# Nanobody substitutions against a winged helix protein

The target is a winged helix DNA-binding domain-containing protein from Micromonosporaceae.

Target sequence: MEAVLNRPTSARRRIYQALVEQPGRQWTVGTLTEALKIHASVKETTVRDAVNLLLSLRLVDLVPHQRAMTISLTASGERALIVALRPARTQKGA

Starting nanobody (VHH), numbered sequentially along the chain: DVQLVESGGGLVQPGGSLRLSCAASESSISSYYMAWYRQGPGEQRELVAVIDTGDDAFYADSVKGRFTISRDNAKNMVYLLMSNLRPEDTAVYYCNRPGDKPWGQGTQVTVSS

Modelled complex:
């Protein structure tokens, strides 16, 4: 698992969840930001930063020949984000 | 298909600046987002910056705040203005329409004392 993905912020969790819920979907930063408004707003700059991180880690691919930067989740990206979305481990109380 | 030729690279001291140019021919790039990549010695090619058909730009964290991507659709050009250059920016820089297969020859940037 990519260590930089550990313990995502609330906003990062919502972004990762949206991506893994529709793993075949092609997204721009704009369309991802709009999709997130349904549940709770996330700033476009936050979405952009998360997308830039995922691009740098090669967890998303660039979709060819579009008007705007368009990305889709890779198979390794899906696996990495599913791991990143696991709840923090806790010991059950006695 | 679009043909892309990179230029403007060179040797520069740390802290210096360079402006890279990408001349497109054979087809217009005005309807497509465009990107700069780089490949340092012994490294994989990495994305540096993206510009869409508007003025929205995206940057790798390692260059954010120091590099500016821009385009001139009338001249069929893409640019990368690099400021405050560091030795780790040393690489061959490539302009590309993401998804196109043949990469250009690139332009070498060397940042060294």
């Amino acid at each position: 698992m990519e260590a930089v993905l550990n313990r995502p912020t609330s906003a990062r969790r919502r972004i990762y969840q949206a991506l893994v819920e529709q793993p075949g979907r092609q997204w721009t930063v704009g369309t991802l930001t709009e999709a997130l408004k349904i549940h709770a707003s996330v700033k476009e700059t936050t979405v952009r930063d998360a997308v830039n991180l995922l691009l740098s880690l090669r967890l998303v691919d660039l979709v060819p020949h579009q008007r705007a930067m368009t990305i889709s989740l890779t198979a390794s990206g899906e696996r990495a984000l599913i791991v990143a979305l696991r709840p923090a481990r806790t010991q059950k109380g006695a | 298909d679009v043909q892309l030729v990179e230029s403007g690279g060179g040797l520069v001291q740390p802290g210096g600046s360079l402006r890279l140019s990408c001349a497109a021919s054979e087809s217009s790039i005005s309807s497509y987002y465009m990107a700069w990549y780089r490949q340092g010695p012994g490294e994989q090619r990495e994305l540096v910056a993206v510009i869409d058909t508007g003025d929205d730009a995206f940057y790798a964290d390692s260059v954010k705040g120091r590099f500016t991507i821009s385009r001139d659709n009338a001249k069929n050009m893409v640019y990368l203005l690099m400021s405050n250059l560091r030795p780790e920016d040393t690489a061959v820089y490539y302009c590309n329409r993401p998804g196109d297969k043949p990469w250009g020859q690139g332009t070498q940037v060397t940042v060294s004392s």

Every structure and binding outcome here is a computed prediction, with no measurement behind it.

## Round 1: D100S

D100S, in the binder's CDR3, scores below the starting design, which remains the parent. Asp100 hydrogen bonds to His65 in a target loop, whereas the shorter, neutral serine only grazes that residue. Binder Pro98 gains a backbone hydrogen bond to target His65 but leaves target Leu62, and binder Arg97 stops packing against the histidine.

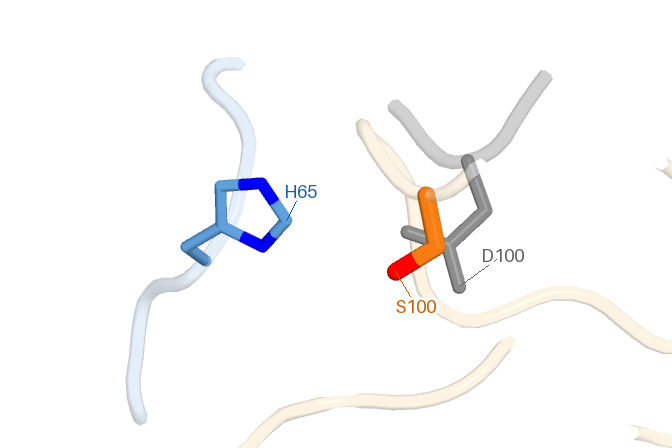
D100S beside target His65, with the old side chain in gray, the new one in orange and the target in blue. The close-ups each come from a single predicted structure, whose polar contacts are dashed; some don't hold up in repeat predictions, and the text doesn't count them.

## Round 2: D100L

D100L also scores below the parent. Leucine is branched like aspartate, but its side chain cannot hydrogen bond and makes little contact with target His65. Binder Arg97 again comes away from the histidine, although binder Tyr33 gains a backbone bond to target Arg67. Since both replacements disturb Arg97, the carboxylate may help organize this part of CDR3.

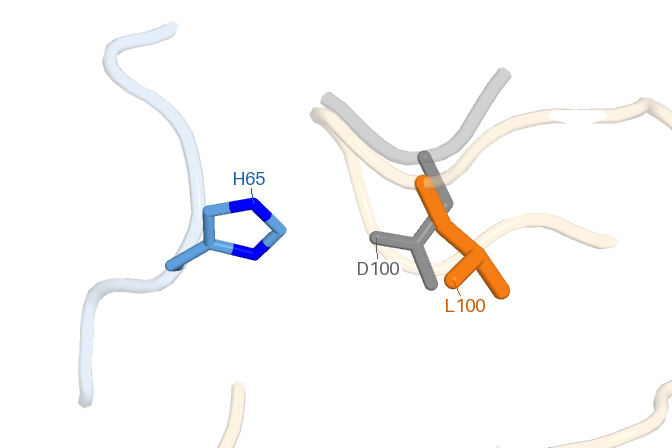
D100L beside target His65.

## Round 3: D100W

With D100W, the design scores far below the parent. Tryptophan finds no lasting partner, and the binder shifts, losing hydrogen bonds from its Arg45 and Thr53 to target Arg58 and Arg67, respectively, and the salt bridge from its Lys64 to target Asp49. The bulky ring seems hard to accommodate without unsettling distant contacts.

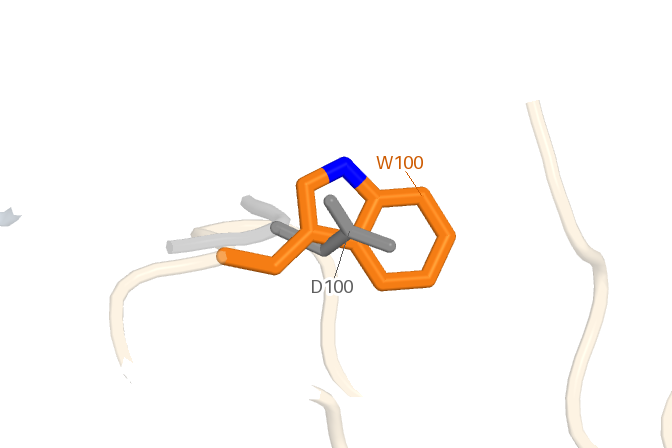
D100W, with the parent overlaid on the variant's pose and no target residue near enough to draw.

## Round 4: G54D

G54D, in CDR2, scores above the parent and is carried forward. Neither glycine nor aspartate makes a persistent contact with the target, so direct contacts do not explain the gain. Aspartate might restrict the loop's flexibility or complement the arginine-rich target from a distance.

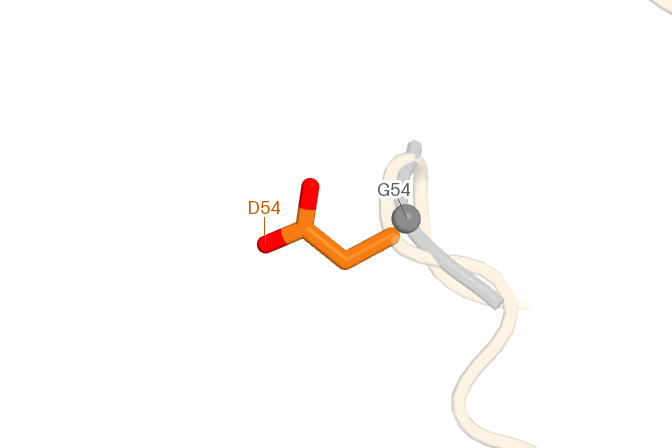
G54D, with no target residue near enough to draw.

## Round 5: D52E+A57T+P98Y

Combining D52E and A57T in CDR2 with P98Y in CDR3 scores far below the parent. In the parent, Asp52 rests against target Ala68 and hydrogen bonds to the backbone of target Met69, Ala57 brushes target Arg48, and Pro98 lies against target Leu62. The variant cannot be placed reliably on the target. All three side chains grow, so crowding is plausible, but no single substitution can be blamed.

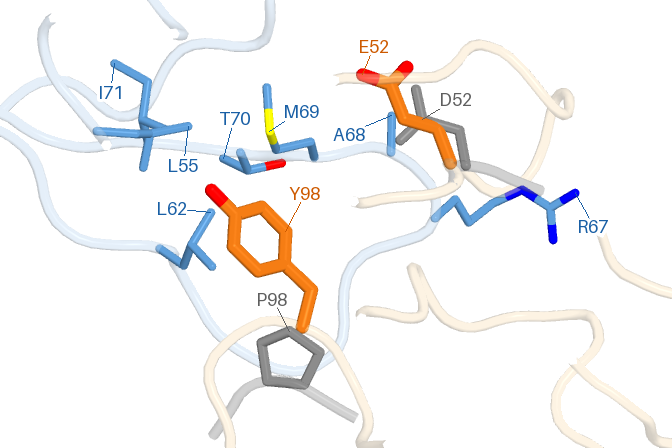
P98Y and D52E overlaid on the parent's pose, near target residues including Leu55, Leu62, Ala68 and Met69.

## Round 6: R97M

The CDR3 substitution R97M scores far below the parent. Arg97 both packs against target His65 and hydrogen bonds to it in this parent, while methionine hardly reaches it. Binder Asp100 loses its own bond to His65, suggesting that the two CDR3 residues support each other. Farther away, binder Gln44 loses its packing with target Arg58, and binder Tyr59 its backbone bond to target Asn52.

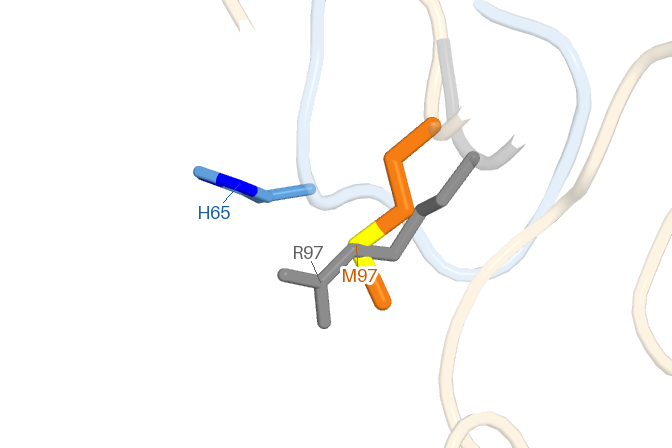
R97M beside target His65.

## Round 7: T53Q+R97S+P98V

T53Q+R97S+P98V, spanning CDR2 and CDR3, scores below the parent. The original residues hold target Arg67, His65 and Leu62, respectively. In the variant, Gln53 and Ser97 have no stable partners, and the binder sits differently, with Val98 against target Glu78 and Arg79. Changing three contact points together probably undermines the original arrangement, though their effects cannot be separated.

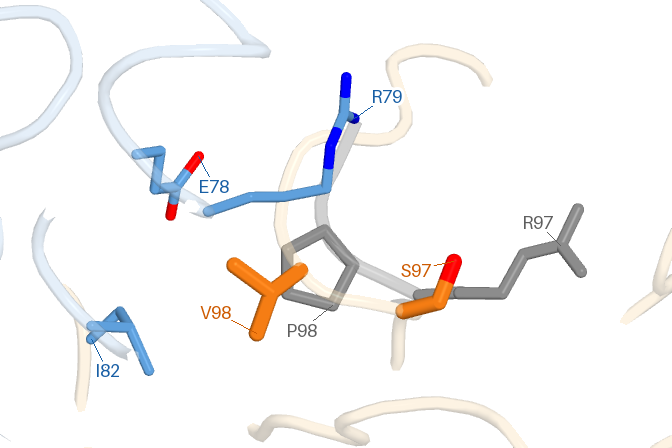
P98V and R97S with target Glu78, Arg79 and Ile82, the parent overlaid on the variant's pose.

## Round 8: F58G

F58G, in CDR2, scores far below the parent. The phenyl ring spans target Val29 and Arg48, both in helices, and Met69 in the target loop. Glycine retains only a glancing contact with Arg48. Lost packing is the likely cost, perhaps compounded by a more flexible backbone.

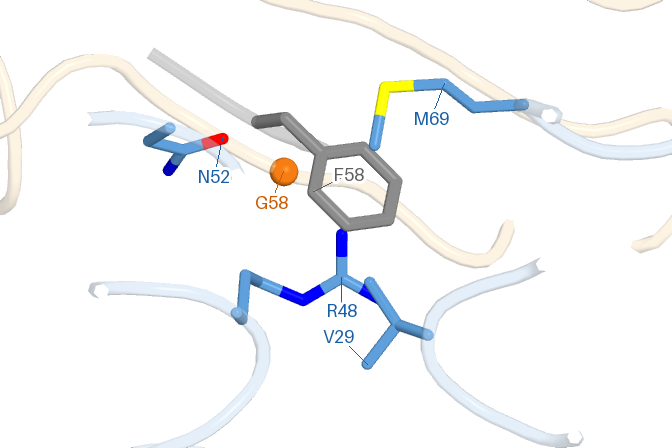
F58G among target Val29, Arg48, Asn52 and Met69.

## Round 9: P98K

P98K scores far below the parent. Proline supplies a compact, nonpolar contact with Leu62 on a target strand, and the lysine variant has no dependable predicted placement. A long, charged side chain probably suits this hydrophobic spot poorly, and CDR3 may also miss the rigidity of the proline ring.

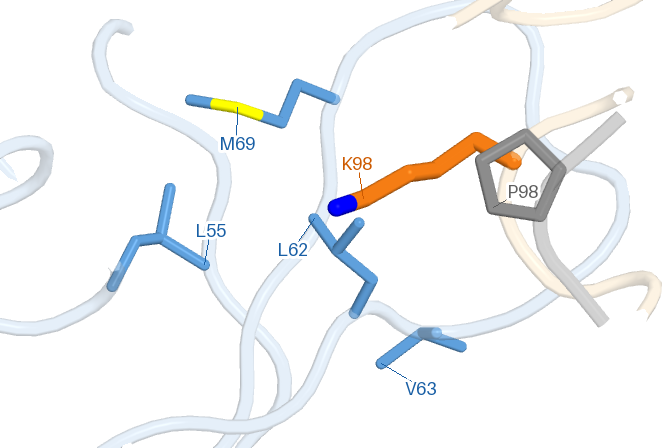
P98K overlaid on the parent's pose, with target Leu55, Leu62, Val63 and Met69.

## Round 10: D52S+F58S+Y59S

Three serines in CDR2, D52S+F58S+Y59S, score far below the parent. They replace Asp52 and Phe58, which both contact target Met69, and Tyr59, whose backbone bonds to target Asn52. The modelled complex is too uncertain to show new contacts. Loss of the ring at position 58 could contribute, as round 8 suggests, but is not isolated here.

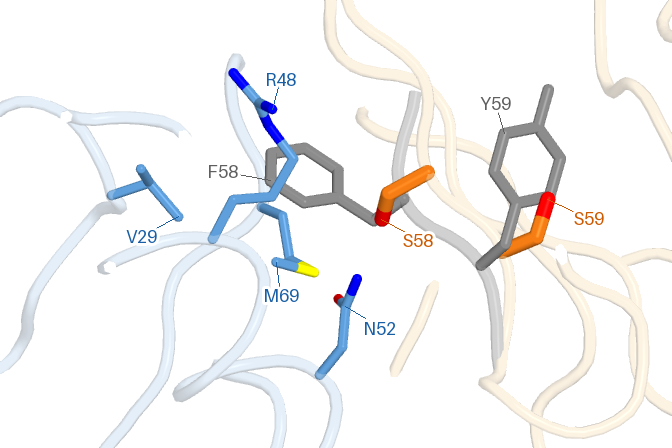
F58S and Y59S overlaid on the parent's pose, with target Val29, Arg48, Asn52 and Met69.

## Round 11: T53V

T53V, in CDR2, scores above the parent and joins G54D in the new parent. Valine keeps the packing and the backbone-to-backbone hydrogen bond with target Arg67, giving up only the bond from threonine's hydroxyl to that residue's backbone. That bond appears dispensable. A similarly shaped but nonpolar side chain may sit better against the arginine's aliphatic stem, or cost less to remove from water.

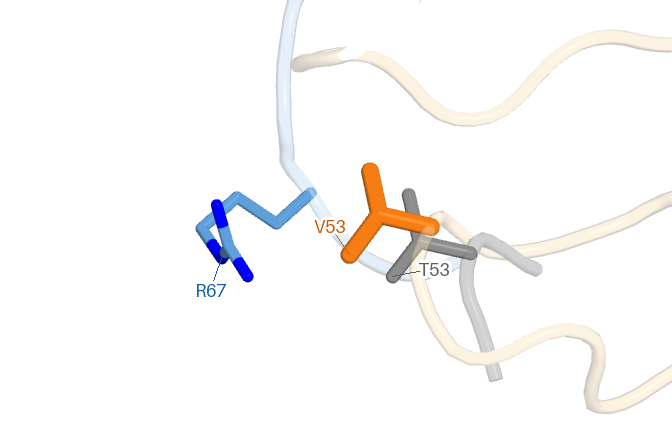
T53V beside target Arg67.

## Round 12: Y59N

Y59N scores about level with the parent and is not kept. This CDR2 position hydrogen bonds to Asn52, in a target helix, through its backbone, and asparagine preserves that bond. The tyrosine ring therefore seems to add little to the interface.

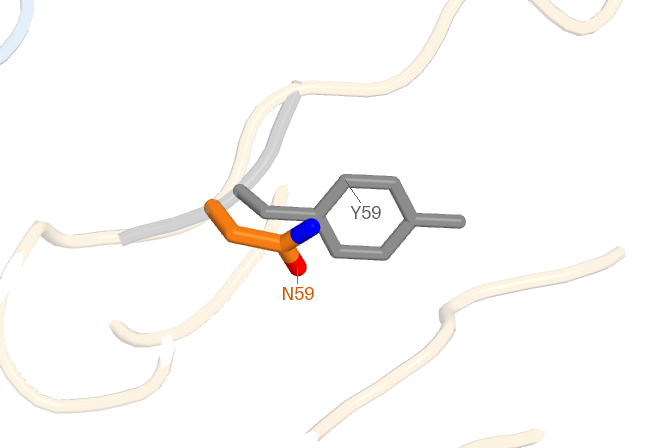
Y59N, with no target residue near enough to draw.

## Round 13: Y32F+V53T+D55G

Together, Y32F in CDR1 and V53T and D55G in CDR2 score below the parent. Phe32 lies against target His65 as tyrosine does, Thr53 regains its extra bond to the backbone of target Arg67, and position 55 has no regular target contact either way. No lost contact explains the decline. Reversing the favorable T53V is a plausible cause, but the other substitutions may contribute.

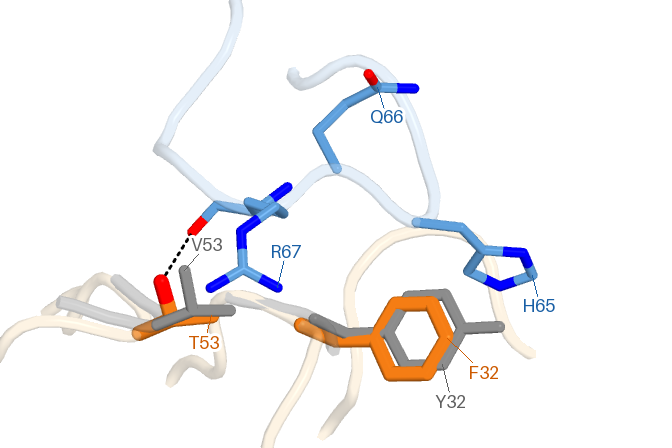
Y32F and V53T with target His65, Gln66 and Arg67.

## Round 14: D55G+F58H+Y59I

The CDR2 combination D55G+F58H+Y59I scores above the parent, and all three substitutions are carried forward. Gly55, like the aspartate, has no steady target partner. His58 keeps a ring against target Met69 but gives up phenylalanine's packing with target Val29 and Arg48, while Ile59 retains the backbone bond to target Asn52.

These contacts do not account for the gain. Removing one of the consecutive aspartates at binder positions 54 to 56 might ease repulsion within the loop, but the credit belongs to the combination.

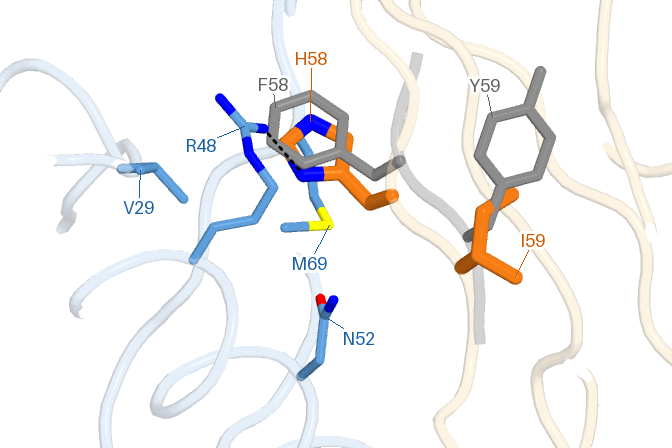
F58H and Y59I with target Val29, Arg48, Asn52 and Met69.

## Round 15: Y32F+Y33R+D52L

Y32F+Y33R+D52L, across CDR1 and CDR2, scores far below the parent. Binder Tyr33 lies along target Gln66 to Met69 and hydrogen bonds to the backbones of target Val63 and Gln66. Binder Tyr32 and Asp52 engage the same loop. No trustworthy pose emerges for the variant. Arginine may be unwelcome near target Arg67, and leucine cannot reproduce aspartate's bond to target Met69, but neither effect is tested alone.

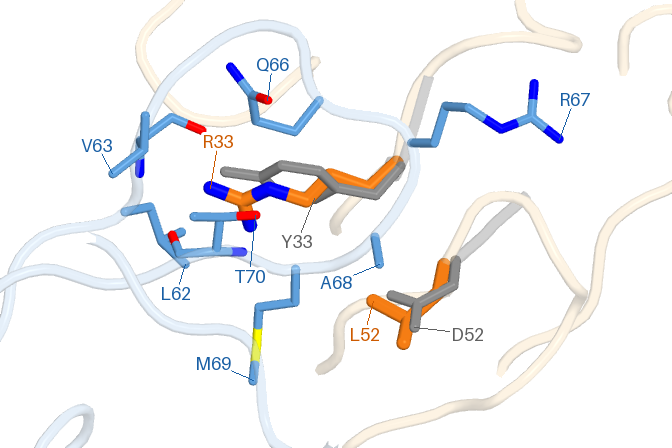
Y33R and D52L overlaid on the parent's pose, with target Leu62, Val63 and Gln66 to Thr70.

## Round 16: Y33F

Y33F alone scores far below the parent. It removes just the hydroxyl that bonds to the backbone of target Val63, yet the binder adopts another pose, with Phe33 against target Ile82 and Val83. This suggests that the hydroxyl fixes the ring's position along the target loop, a job that aromatic packing alone does not do.

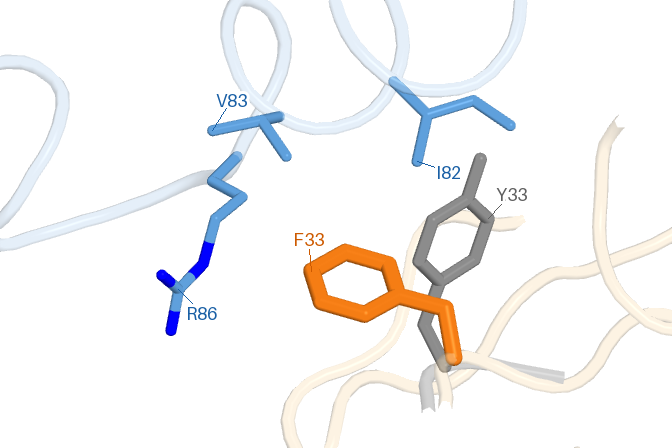
Y33F with target Ile82, Val83 and Arg86, the parent overlaid on the variant's pose.

## Round 17: P98I

The P98I variant scores far below the parent. Where Pro98 meets target Leu62, Ile98 meets target Glu78, Arg79 and Ile82 in a rearranged complex. Hydrophobicity alone is apparently insufficient. Since lysine also fares badly, as do the combinations containing tyrosine or valine, proline's shape and backbone constraint probably matter.

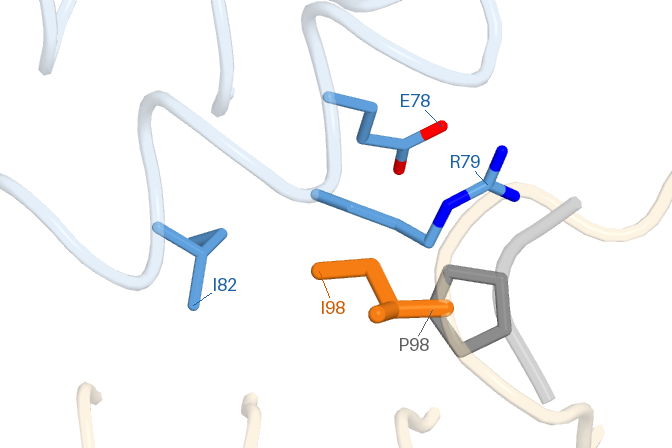
P98I with target Glu78, Arg79 and Ile82, the parent overlaid on the variant's pose.

## Round 18: D52F

D52F scores below the parent. Aspartate's contacts with target Ala68 and Met69 disappear, and the binder relocates, bringing Phe52 against target Ile82 and Arg86. A short, polar side chain seems better matched to the target loop's backbone than a large ring that cannot supply the same hydrogen bond.

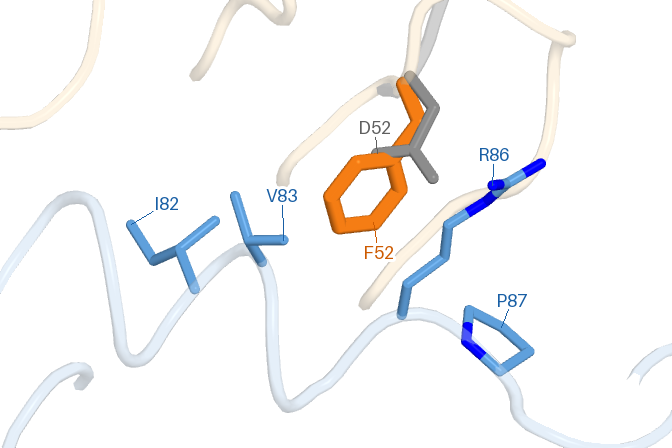
D52F with target Ile82, Val83, Arg86 and Pro87, the parent overlaid on the variant's pose.

## Round 19: S31F+I59L+D100N

S31F+I59L+D100N, one substitution in each CDR, scores far below the parent. In the parent, Ser31 skims target Gln66 and Arg67, the Ile59 backbone bonds to target Asn52, and Asp100 bonds to target His65. The variant's placement is unresolved. Position 59 accepts other side chains, so added bulk at 31 or lost charge at 100 seems the likelier cause, though neither is isolated.

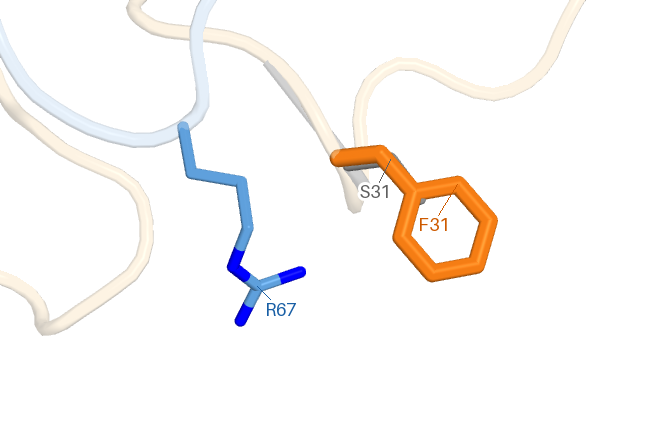
S31F overlaid on the parent's pose, beside target Arg67.

## The resulting design: T53V+G54D+D55G+F58H+Y59I

The best design comes from round 14. It scores far above the start and has a confidently predicted interface, with all five substitutions in CDR2.

Final sequence: DVQLVESGGGLVQPGGSLRLSCAASESSISSYYMAWYRQGPGEQRELVAVIDVDGDAHIADSVKGRFTISRDNAKNMVYLLMSNLRPEDTAVYYCNRPGDKPWGQGTQVTVSS

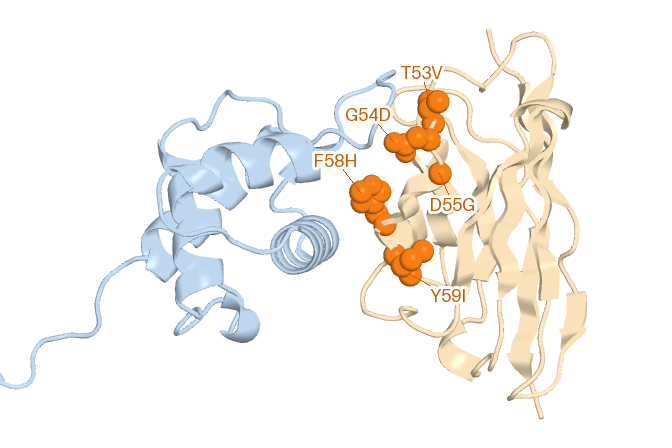
The whole final complex, with the target in pale blue, the binder in pale orange and the side chains that differ from the start as orange spheres.

## What this target wants from a binder

The predictions favor a binder that grips the target from Leu62 to Met69 with precisely placed polar groups. On the binder, that means tyrosine at 33 and aspartate at 52 to bond with the target backbone, Arg97 and Asp100 together at target His65, and proline at 98 against target Leu62. Binder Tyr32 adds packing at His65.

Supporting contacts run from binder Gln44 and Arg45 to target Arg58, binder Leu47 to target Leu55 and Leu62, binder Val50 to target Met69, and binder Lys64 to target Asp49. These positions are untested, as is binder Asp56, which sits near the like charge of target Glu44.

The modelled room for improvement lies in CDR2. The predictions favor valine at 53, aspartate over glycine at 54, and a ring at 58 against target Met69. Position 59 works through its backbone and tolerates varied side chains, while Gly55 is supported only alongside His58 and Ile59. They disfavor removing the Tyr33 hydroxyl, stripping the side chain from 58, putting bulky residues at 52 or 100, and replacing Arg97, Pro98 or Asp100, even with residues of similar size.